The target is the flagellar FliJ protein from Methylococcaceae.

Target sequence: MKKSDRIKTLVELKAEQEKNALKGLGIYQRKLTELENQVESLKSYRNEYQESFNQLGRDGIKISQVLEFKSFIDKLDQAIEGQEHAMCLCKEELMQKRKMWESIHHKTNGLQKVLDSTIAVETQLKSRKEQSEMDERASRLGRNSKDGI

Starting minibinder sequence: TTTEIIRKLAKKMTKILELLLNIANTLAEIDDDDDDDGDDGERIRAIAEEYRQALLEMLPEFPKRFKKQIPKVLRA

Here is the predicted structure of the unmutated complex.
Amino acid sequence: MKKSDRIKTLVELKAEQEKNALKGLGIYQRKLTELENQVESLKSYRNEYQESFNQLGRDGIKISQVLEFKSFIDKLDQAIEGQEHAMCLCKEELMQKRKMWESIHHKTNGLQKVLDSTIAVETQLKSRKEQSEMDERASRLGRNSKDGI
Amino acid sequence: TTTEIIRKLAKKMTKILELLLNIANTLAEIDDDDDDDGDDGERIRAIAEEYRQALLEMLPEFPKRFKKQIPKVLRA
Repeated sequence: MKKSDRIKTLVELKAEQEKNALKGLGIYQRKLTELENQVESLKSYRNEYQESFNQLGRDGIKISQVLEFKSFIDKLDQAIEGQEHAMCLCKEELMQKRKMWESIHHKTNGLQKVLDSTIAVETQLKSRKEQSEMDERASRLGRNSKDGI
Repeated sequence: TTTEIIRKLAKKMTKILELLLNIANTLAEIDDDDDDDGDDGERIRAIAEEYRQALLEMLPEFPKRFKKQIPKVLRA
């Protein structure tokens, strides 16, 4: 089994690891983007809810309804703050997944360069051996021709 | 009018509650897909639990038709 054959197996294994890491990174990124969009929509609706409440005159509503609206907004603001915390943690995790992919990508490229170099050396050695064998055969042929004369 | 504004507020409250449920579902999907269970995984679960508790405090605001749509993460 050639040295290049063993190295090729390692390159294929690392390339598969790189492919899987990249796929996981992409899935995580898409879900994080979806979460970010949902939270921005939530903030927008929260602001519209507050604006609609601000348009209500005090004469048009009961004090109990005012307290209910304020309690709801306070709970909603707490939920939004909690979500922003979760997004920060998810962004840190995404950064770690990106670093993992970059490490595998770098190692795969390094192994590919070693593979290419190993193949080049093996090919050159094979060509030198074949040329030496042809040169030896031609020398024997020349010696045999000279001896016949 | 006051009646129209109150109707708009109720519609907006319903939409906000729908978004809160959608966010809870997205968080549950992110937590399920995370194959790293280290300290970062535990912190994300802790934040998701805080969010779930806040939503549970808001459950009386949910119309009855949304109770069948509440994700597992909201159930006590």

Every structure and outcome here is a computed prediction, and none has been tested by experiment.

What happens to binding when the binder carries I23E? In its first helix, I23 nestles among target Q38, V39, L42 and Q83.

Prediction: Binding probably deteriorates sharply. The mutant cannot be placed reliably on the target. A likely reason is that glutamate brings a charge against hydrophobic side chains, where nothing repays the cost of shedding water. The starting design remains the running best.

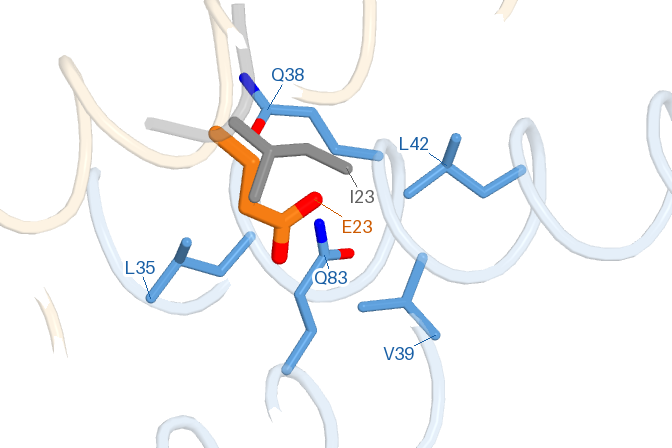
I23E beside target L35, Q38, V39, L42 and Q83, with the old side chain gray, the new one orange and target residues blue. The close-ups each come from a single predicted structure, whose polar contacts are dashed; only those that persist from model to model count as bonds in the text.

What's the effect of D36M on binding? D36 lies in the loop between the binder's helices, near the similarly negative target E93.

Prediction: Neutral. Methionine removes that repulsion and touches target Y28 and E93, but contacts from a presumably flexible loop may be worth little. The mutation is not kept.

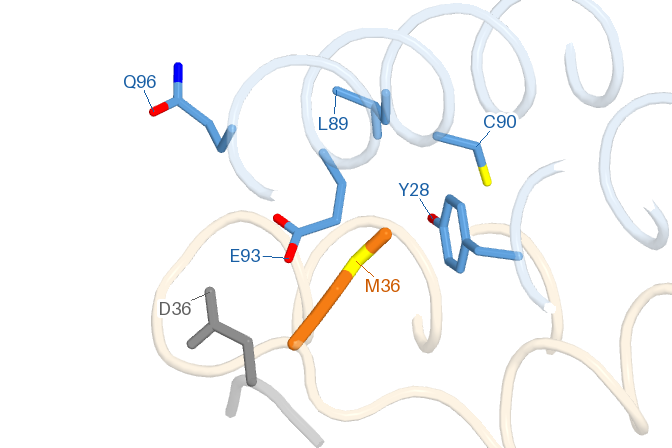
D36M with target Y28, L89, C90, E93 and Q96.

What do L9F and I23M together do to binding? In the binder's first helix, L9 lies against target Y49, S52, F53 and L56, and I23 against target Q38, V39, L42 and Q83.

Prediction: They weaken it greatly. No dependable binding arrangement emerges, and both are dropped. The bulkier ring or the longer methionine may fit poorly, but their effects cannot be separated.

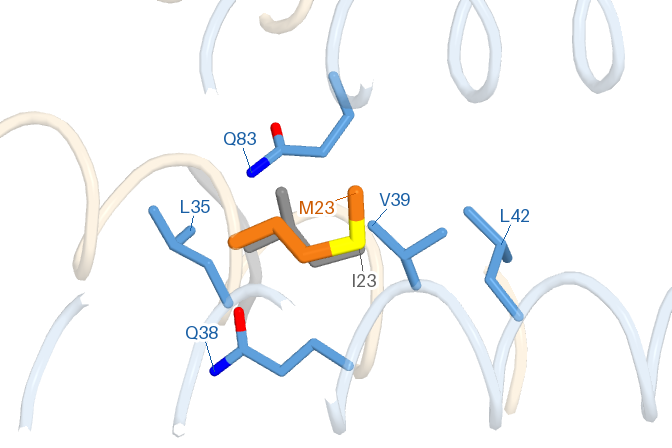
I23M with target L35, Q38, V39, L42 and Q83.

Does pairing L9F with I16M weaken or strengthen the association? Binder L9 meets target Y49, S52, F53 and L56, while I16, two turns along, meets target Y45, Y49, F72 and L76.

Prediction: Weakens it. The binder's placement is again uncertain, and the pair is discarded. Suspicion falls on L9F, which this mutant shares with the previous one, although it is not tested alone.

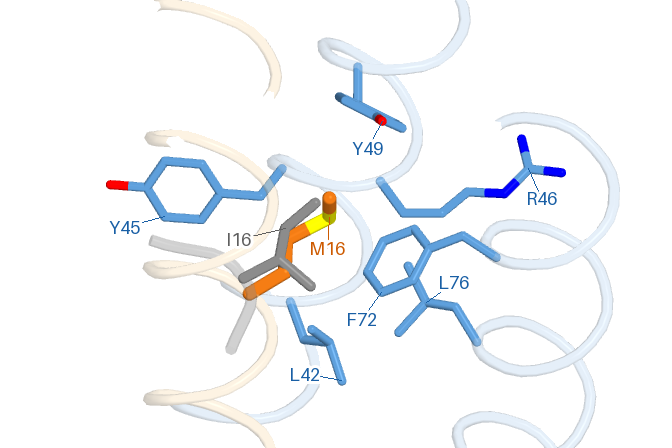
I16M with target L42, Y45, R46, Y49, F72 and L76.

What happens to binding with E61M? In the binder's second helix, E61 rests against target F72.

Prediction: Binding probably improves. M61 touches target S71 and K75 as well as F72, and a flexible, nonpolar chain plausibly suits that aromatic ring better than a carboxylate does. Elsewhere, binder I6 and M13 reach target F69, though I6 leaves target L56. This mutant becomes the running best.

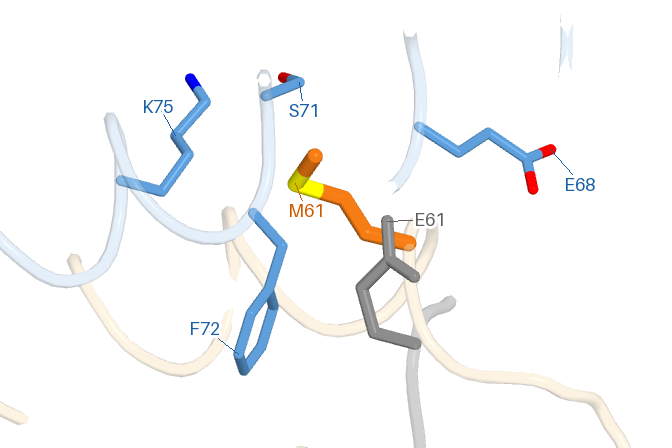
E61M with target E68, S71, F72 and K75, the old binder overlaid on the new pose.

What's the effect of L19F with D40N? The binder's first-helix L19 touches target S41, L42 and Y45, and its second-helix D40 sits near the negative charge of target E93.

Prediction: Positive. F19 keeps the leucine's partners and adds target Q38, while N40 hydrogen-bonds to target E92. Broader packing, relief of repulsion or both could explain the gain. Both mutations join E61M in the running best.

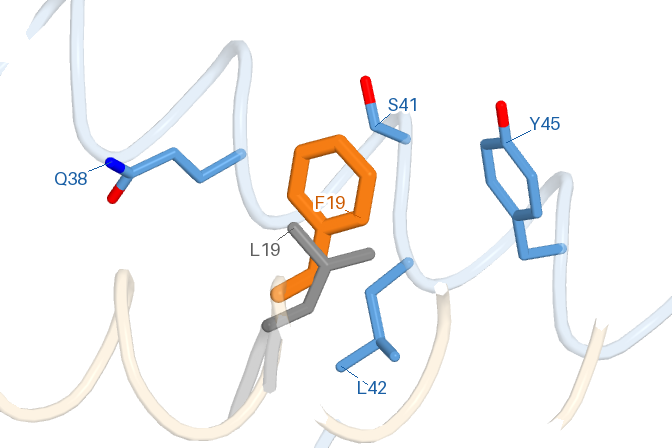
L19F with target Q38, S41, L42 and Y45.

What does F62Y do to binding? F62, in the loop after the binder's second helix, contacts target F72.

Prediction: It weakens binding severely. Y62 still touches target F72, and the distant binder I5 loses target Q55, which hardly explains so large a drop. The added hydroxyl may be costly to bury. Phenylalanine stays.

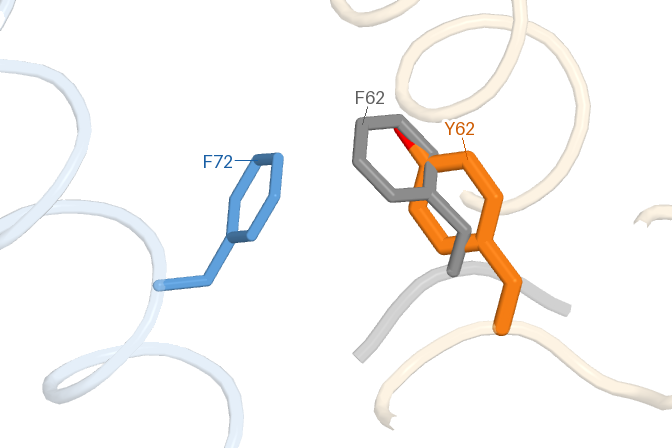
F62Y with target F72.

Does I5V weaken or strengthen the association? Near the start of the binder's first helix, I5 touches target Q55 and L56.

Prediction: Does neither. The shorter valine keeps L56 and gives up Q55, suggesting that the latter contact matters little. The running best is unchanged.

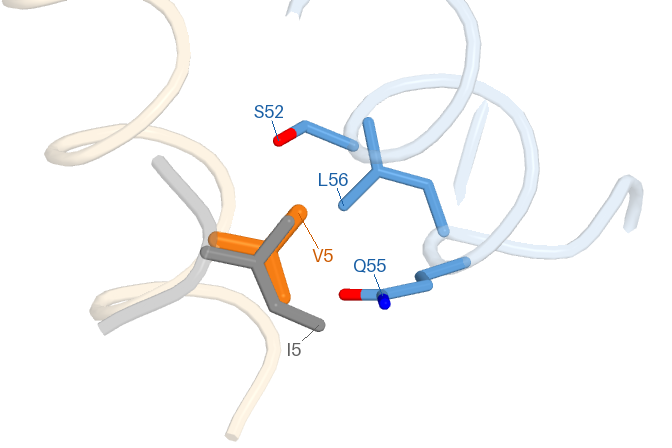
I5V with target S52, Q55 and L56.

What happens when the binder carries R43Y? In its second helix, R43 leans on target L89.

Prediction: Binding probably deteriorates a great deal. Tyrosine still meets L89, but binder F19 loses target Q38 and binder M61 loses target K75. A rigid ring replacing a flexible, charged chain may disturb how the helices sit, though the contacts leave the cause unclear. R43 is retained.

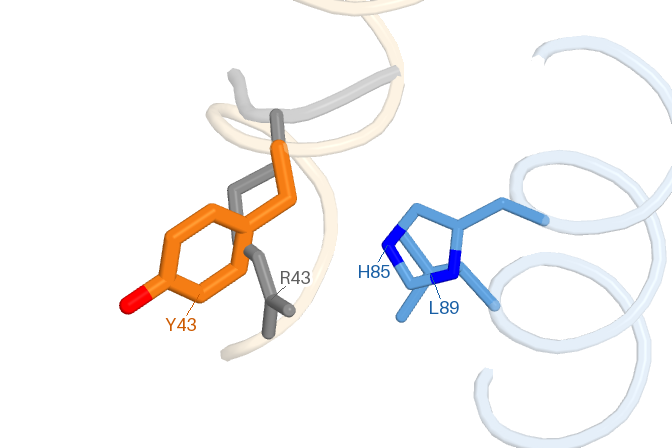
R43Y with target H85 and L89.

What's the effect of I47P on binding? Within the binder's second helix, I47 lies against target H85 and A86.

Prediction: Strongly negative. Proline keeps those neighbours and even adds target L89, but binder I16, F19 and R43 lose target L42, Q38 and L89, respectively. Proline lacks the backbone amide hydrogen that a helix relies on, so a distorted helix is the likely problem. The mutant is set aside.

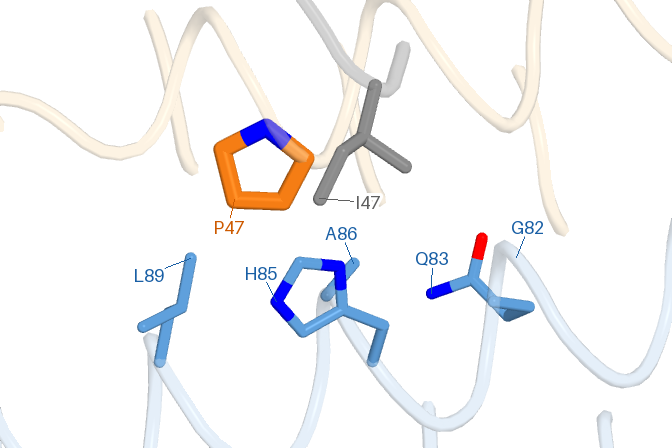
I47P with target G82, Q83, H85, A86 and L89.

What do D34Y and F62Y together do to binding? Both sit in binder loops, where D34 forms a salt bridge with target K97 and F62 touches target F72.

Prediction: They weaken it greatly. Neither tyrosine holds a lasting contact with the target, and neither is kept. Since F62Y alone already gives a large predicted loss, this says little about the value of the salt bridge.

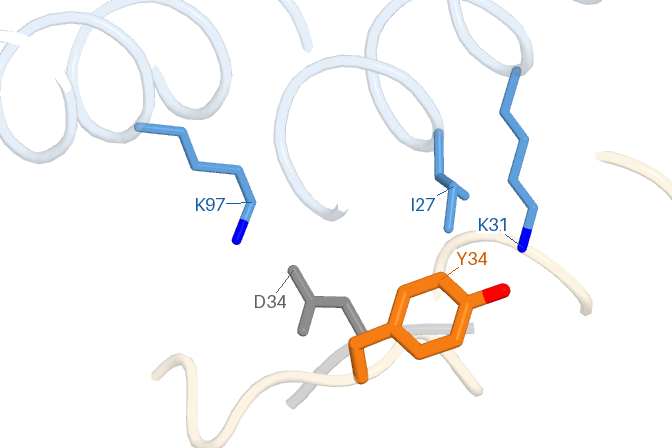
D34Y with target I27, K31 and K97.

Does I30D weaken or strengthen the association? Near the end of the binder's first helix, I30 sits among target Y28, K31, L35 and C90.

Prediction: Does neither. D30 loses that packing and lies near the negative target E34, and the binder shifts. Its I6, M13 and L9 now reach target F69, while its I16 leaves target L42 and Y49 and its K12 loses a salt bridge to target E48. The gains may offset the losses, so a level outcome can hide a changed interface. I30 stays.

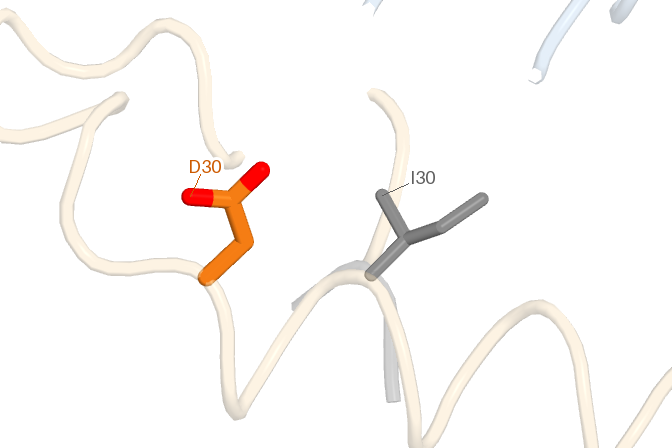
I30D with the old binder overlaid on the new pose and no target residue near enough to draw.

What happens to binding with Y51Q? In the binder's second helix, Y51 rests on target A79 and Q83.

Prediction: Binding probably improves. Glutamine preserves both contacts and adds hydrogen bonds to target Q83 and the backbone of target A79. Its flexible amide can both donate and accept hydrogen bonds, which seems to suit this partly polar patch. Y51Q enters the running best.

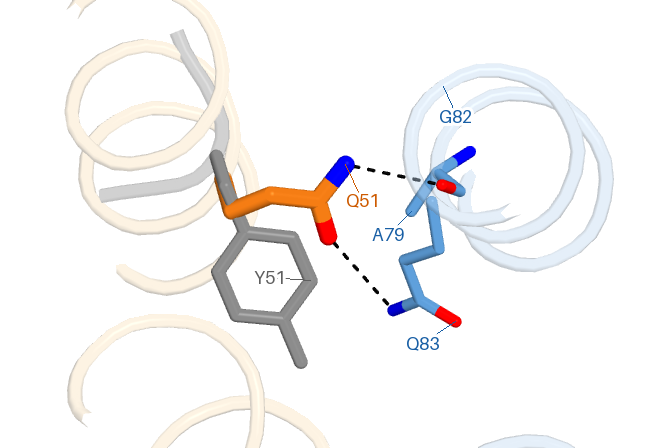
Y51Q with target A79, G82 and Q83.

What's the effect of L9M? Binder L9 now touches target Y49, S52, F53 and F69.

Prediction: Neutral. Methionine keeps all but F69, and binder T2 gains a hydrogen bond to target D59 while some loop contacts lapse. This looks like an even trade between hydrophobic chains of similar size, and the running best does not change.

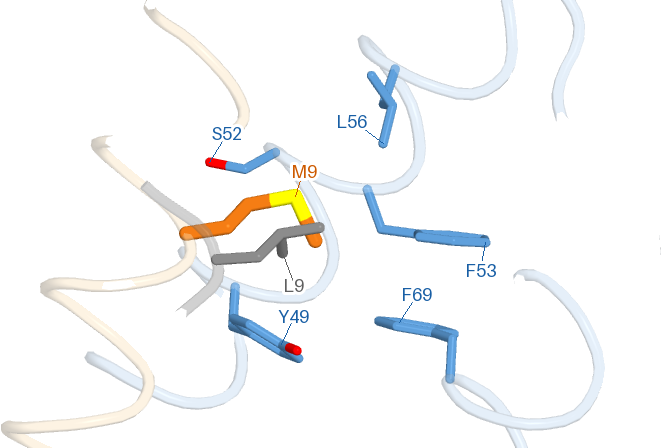
L9M with target Y49, S52, F53, L56 and F69.

What do I5V, M13F, F19L and M58L together do to binding? In the binder's first helix, I5 touches target L56, M13 meets target Y49, F69 and F72, and F19 covers target Q38, S41, L42 and Y45. In its second, M58 contacts target F72, K75 and L76.

Prediction: Nothing notable; binding holds steady. V5 and L58 keep their partners, F13 loses target F69, and L19 loses target Q38. These sites appear to tolerate hydrophobic exchanges, though opposing effects could cancel. This mutant is not carried forward.

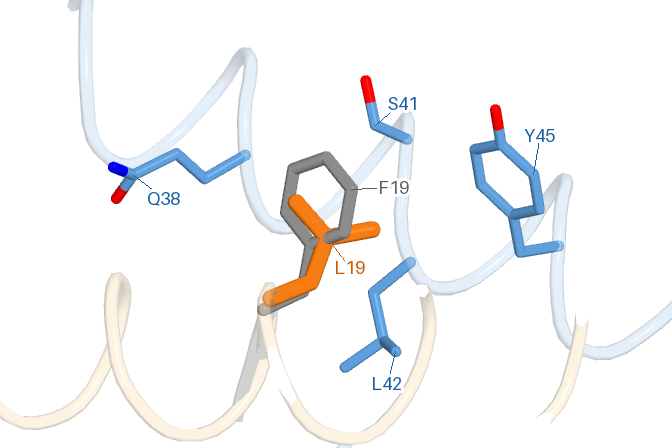
F19L with target Q38, S41, L42 and Y45.

Does D34T weaken or strengthen the association? In the binder's connecting loop, D34 pairs with the positive charge of target K97.

Prediction: Does neither. Threonine trades the salt bridge for contacts with target G24 and Y28. Either these compensate, or the bridge contributes little, as is common for charges exposed to water. D34 remains.

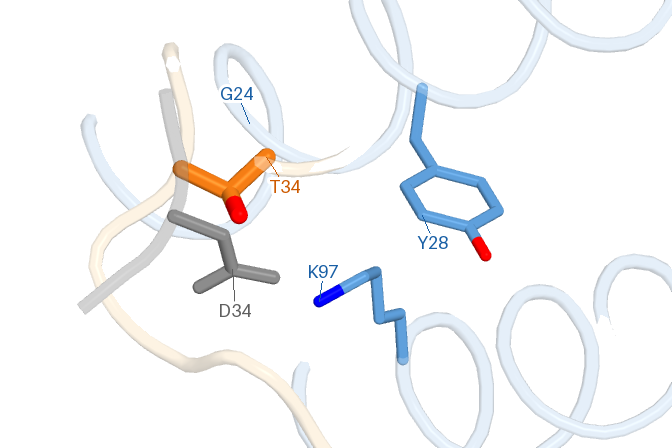
D34T with target G24, Y28 and K97.

What happens when the binder carries L9M, M13F, E29N and E50K? In its first helix, L9 touches target Y49, S52, F53 and F69, M13 touches target Y49, F69 and F72, and the backbone of E29 hydrogen-bonds to target K31. Its second-helix E50 has no regular partner on the target.

Prediction: Binding probably improves. M9 and F13 keep their partners except F69, N29 preserves the backbone bond, and K50 still has no regular partner. Binder T2, I5 and K12 gain contacts with target D59, S52 and Y45, respectively, but they also do so with the neutral L9M alone. The contacts therefore do not explain the gain, and no single mutation can claim it. All four are kept.

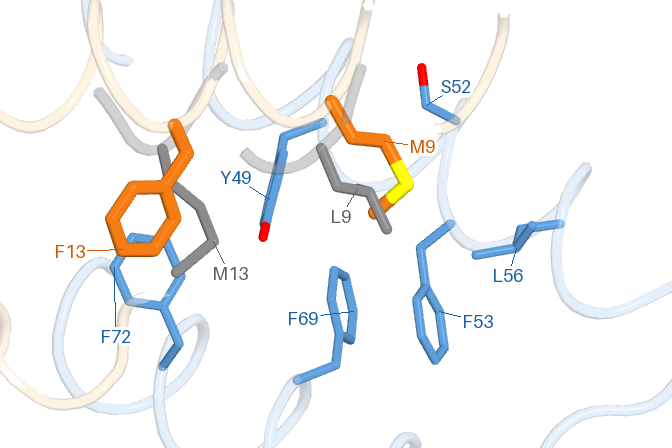
L9M and M13F with target Y49, S52, F53, L56, F69 and F72.

The overall best design carries L9M, M13F, L19F, E29N, D40N, E50K, Y51Q and E61M. It is predicted to bind far better than the start, with a confidently modelled interface.

Final sequence: TTTEIIRKMAKKFTKILEFLLNIANTLANIDDDDDDDGDNGERIRAIAEKQRQALLEMLPMFPKRFKKQIPKVLRA

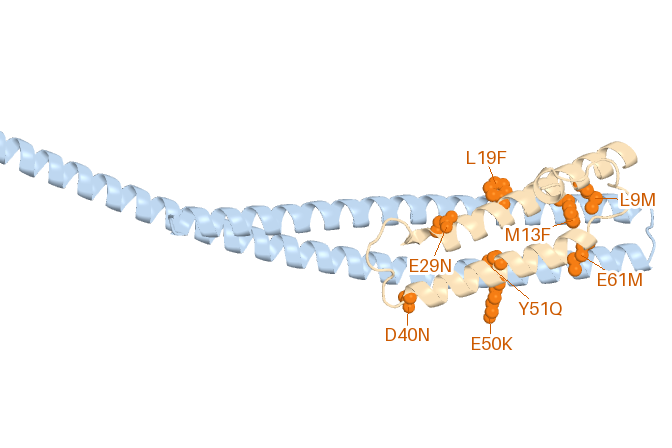
The final complex, with the target pale blue, the binder pale orange and side chains that differ from the start as orange spheres.

So what does this target want from a binder? The predictions favor a hydrophobic stripe along the first helix, where binder positions 9, 13, 16, 19, 20 and 23 cover target L42, Y45, Y49, F53, F72 and L76. Leucine or methionine serves at 9, and isoleucine is the safest choice seen at 16 and 23.

On the binder's second helix, they favor nonpolar chains at 58 and 61 beside target F72, isoleucine at 47, and a hydrogen-bonding glutamine at 51 facing target A79 and Q83. A neutral amide at 40 appears to suit the acidic target E92 and E93, although its benefit is seen only together with L19F. Binder positions 5, 30, 34 and 36 each tolerate a substitution without a predicted gain.

The changes to avoid in the binder are a negative charge at 23, proline at 47, and tyrosine at 43 or 62. The predictions also disfavor phenylalanine at 9 combined with methionine at 16 or 23.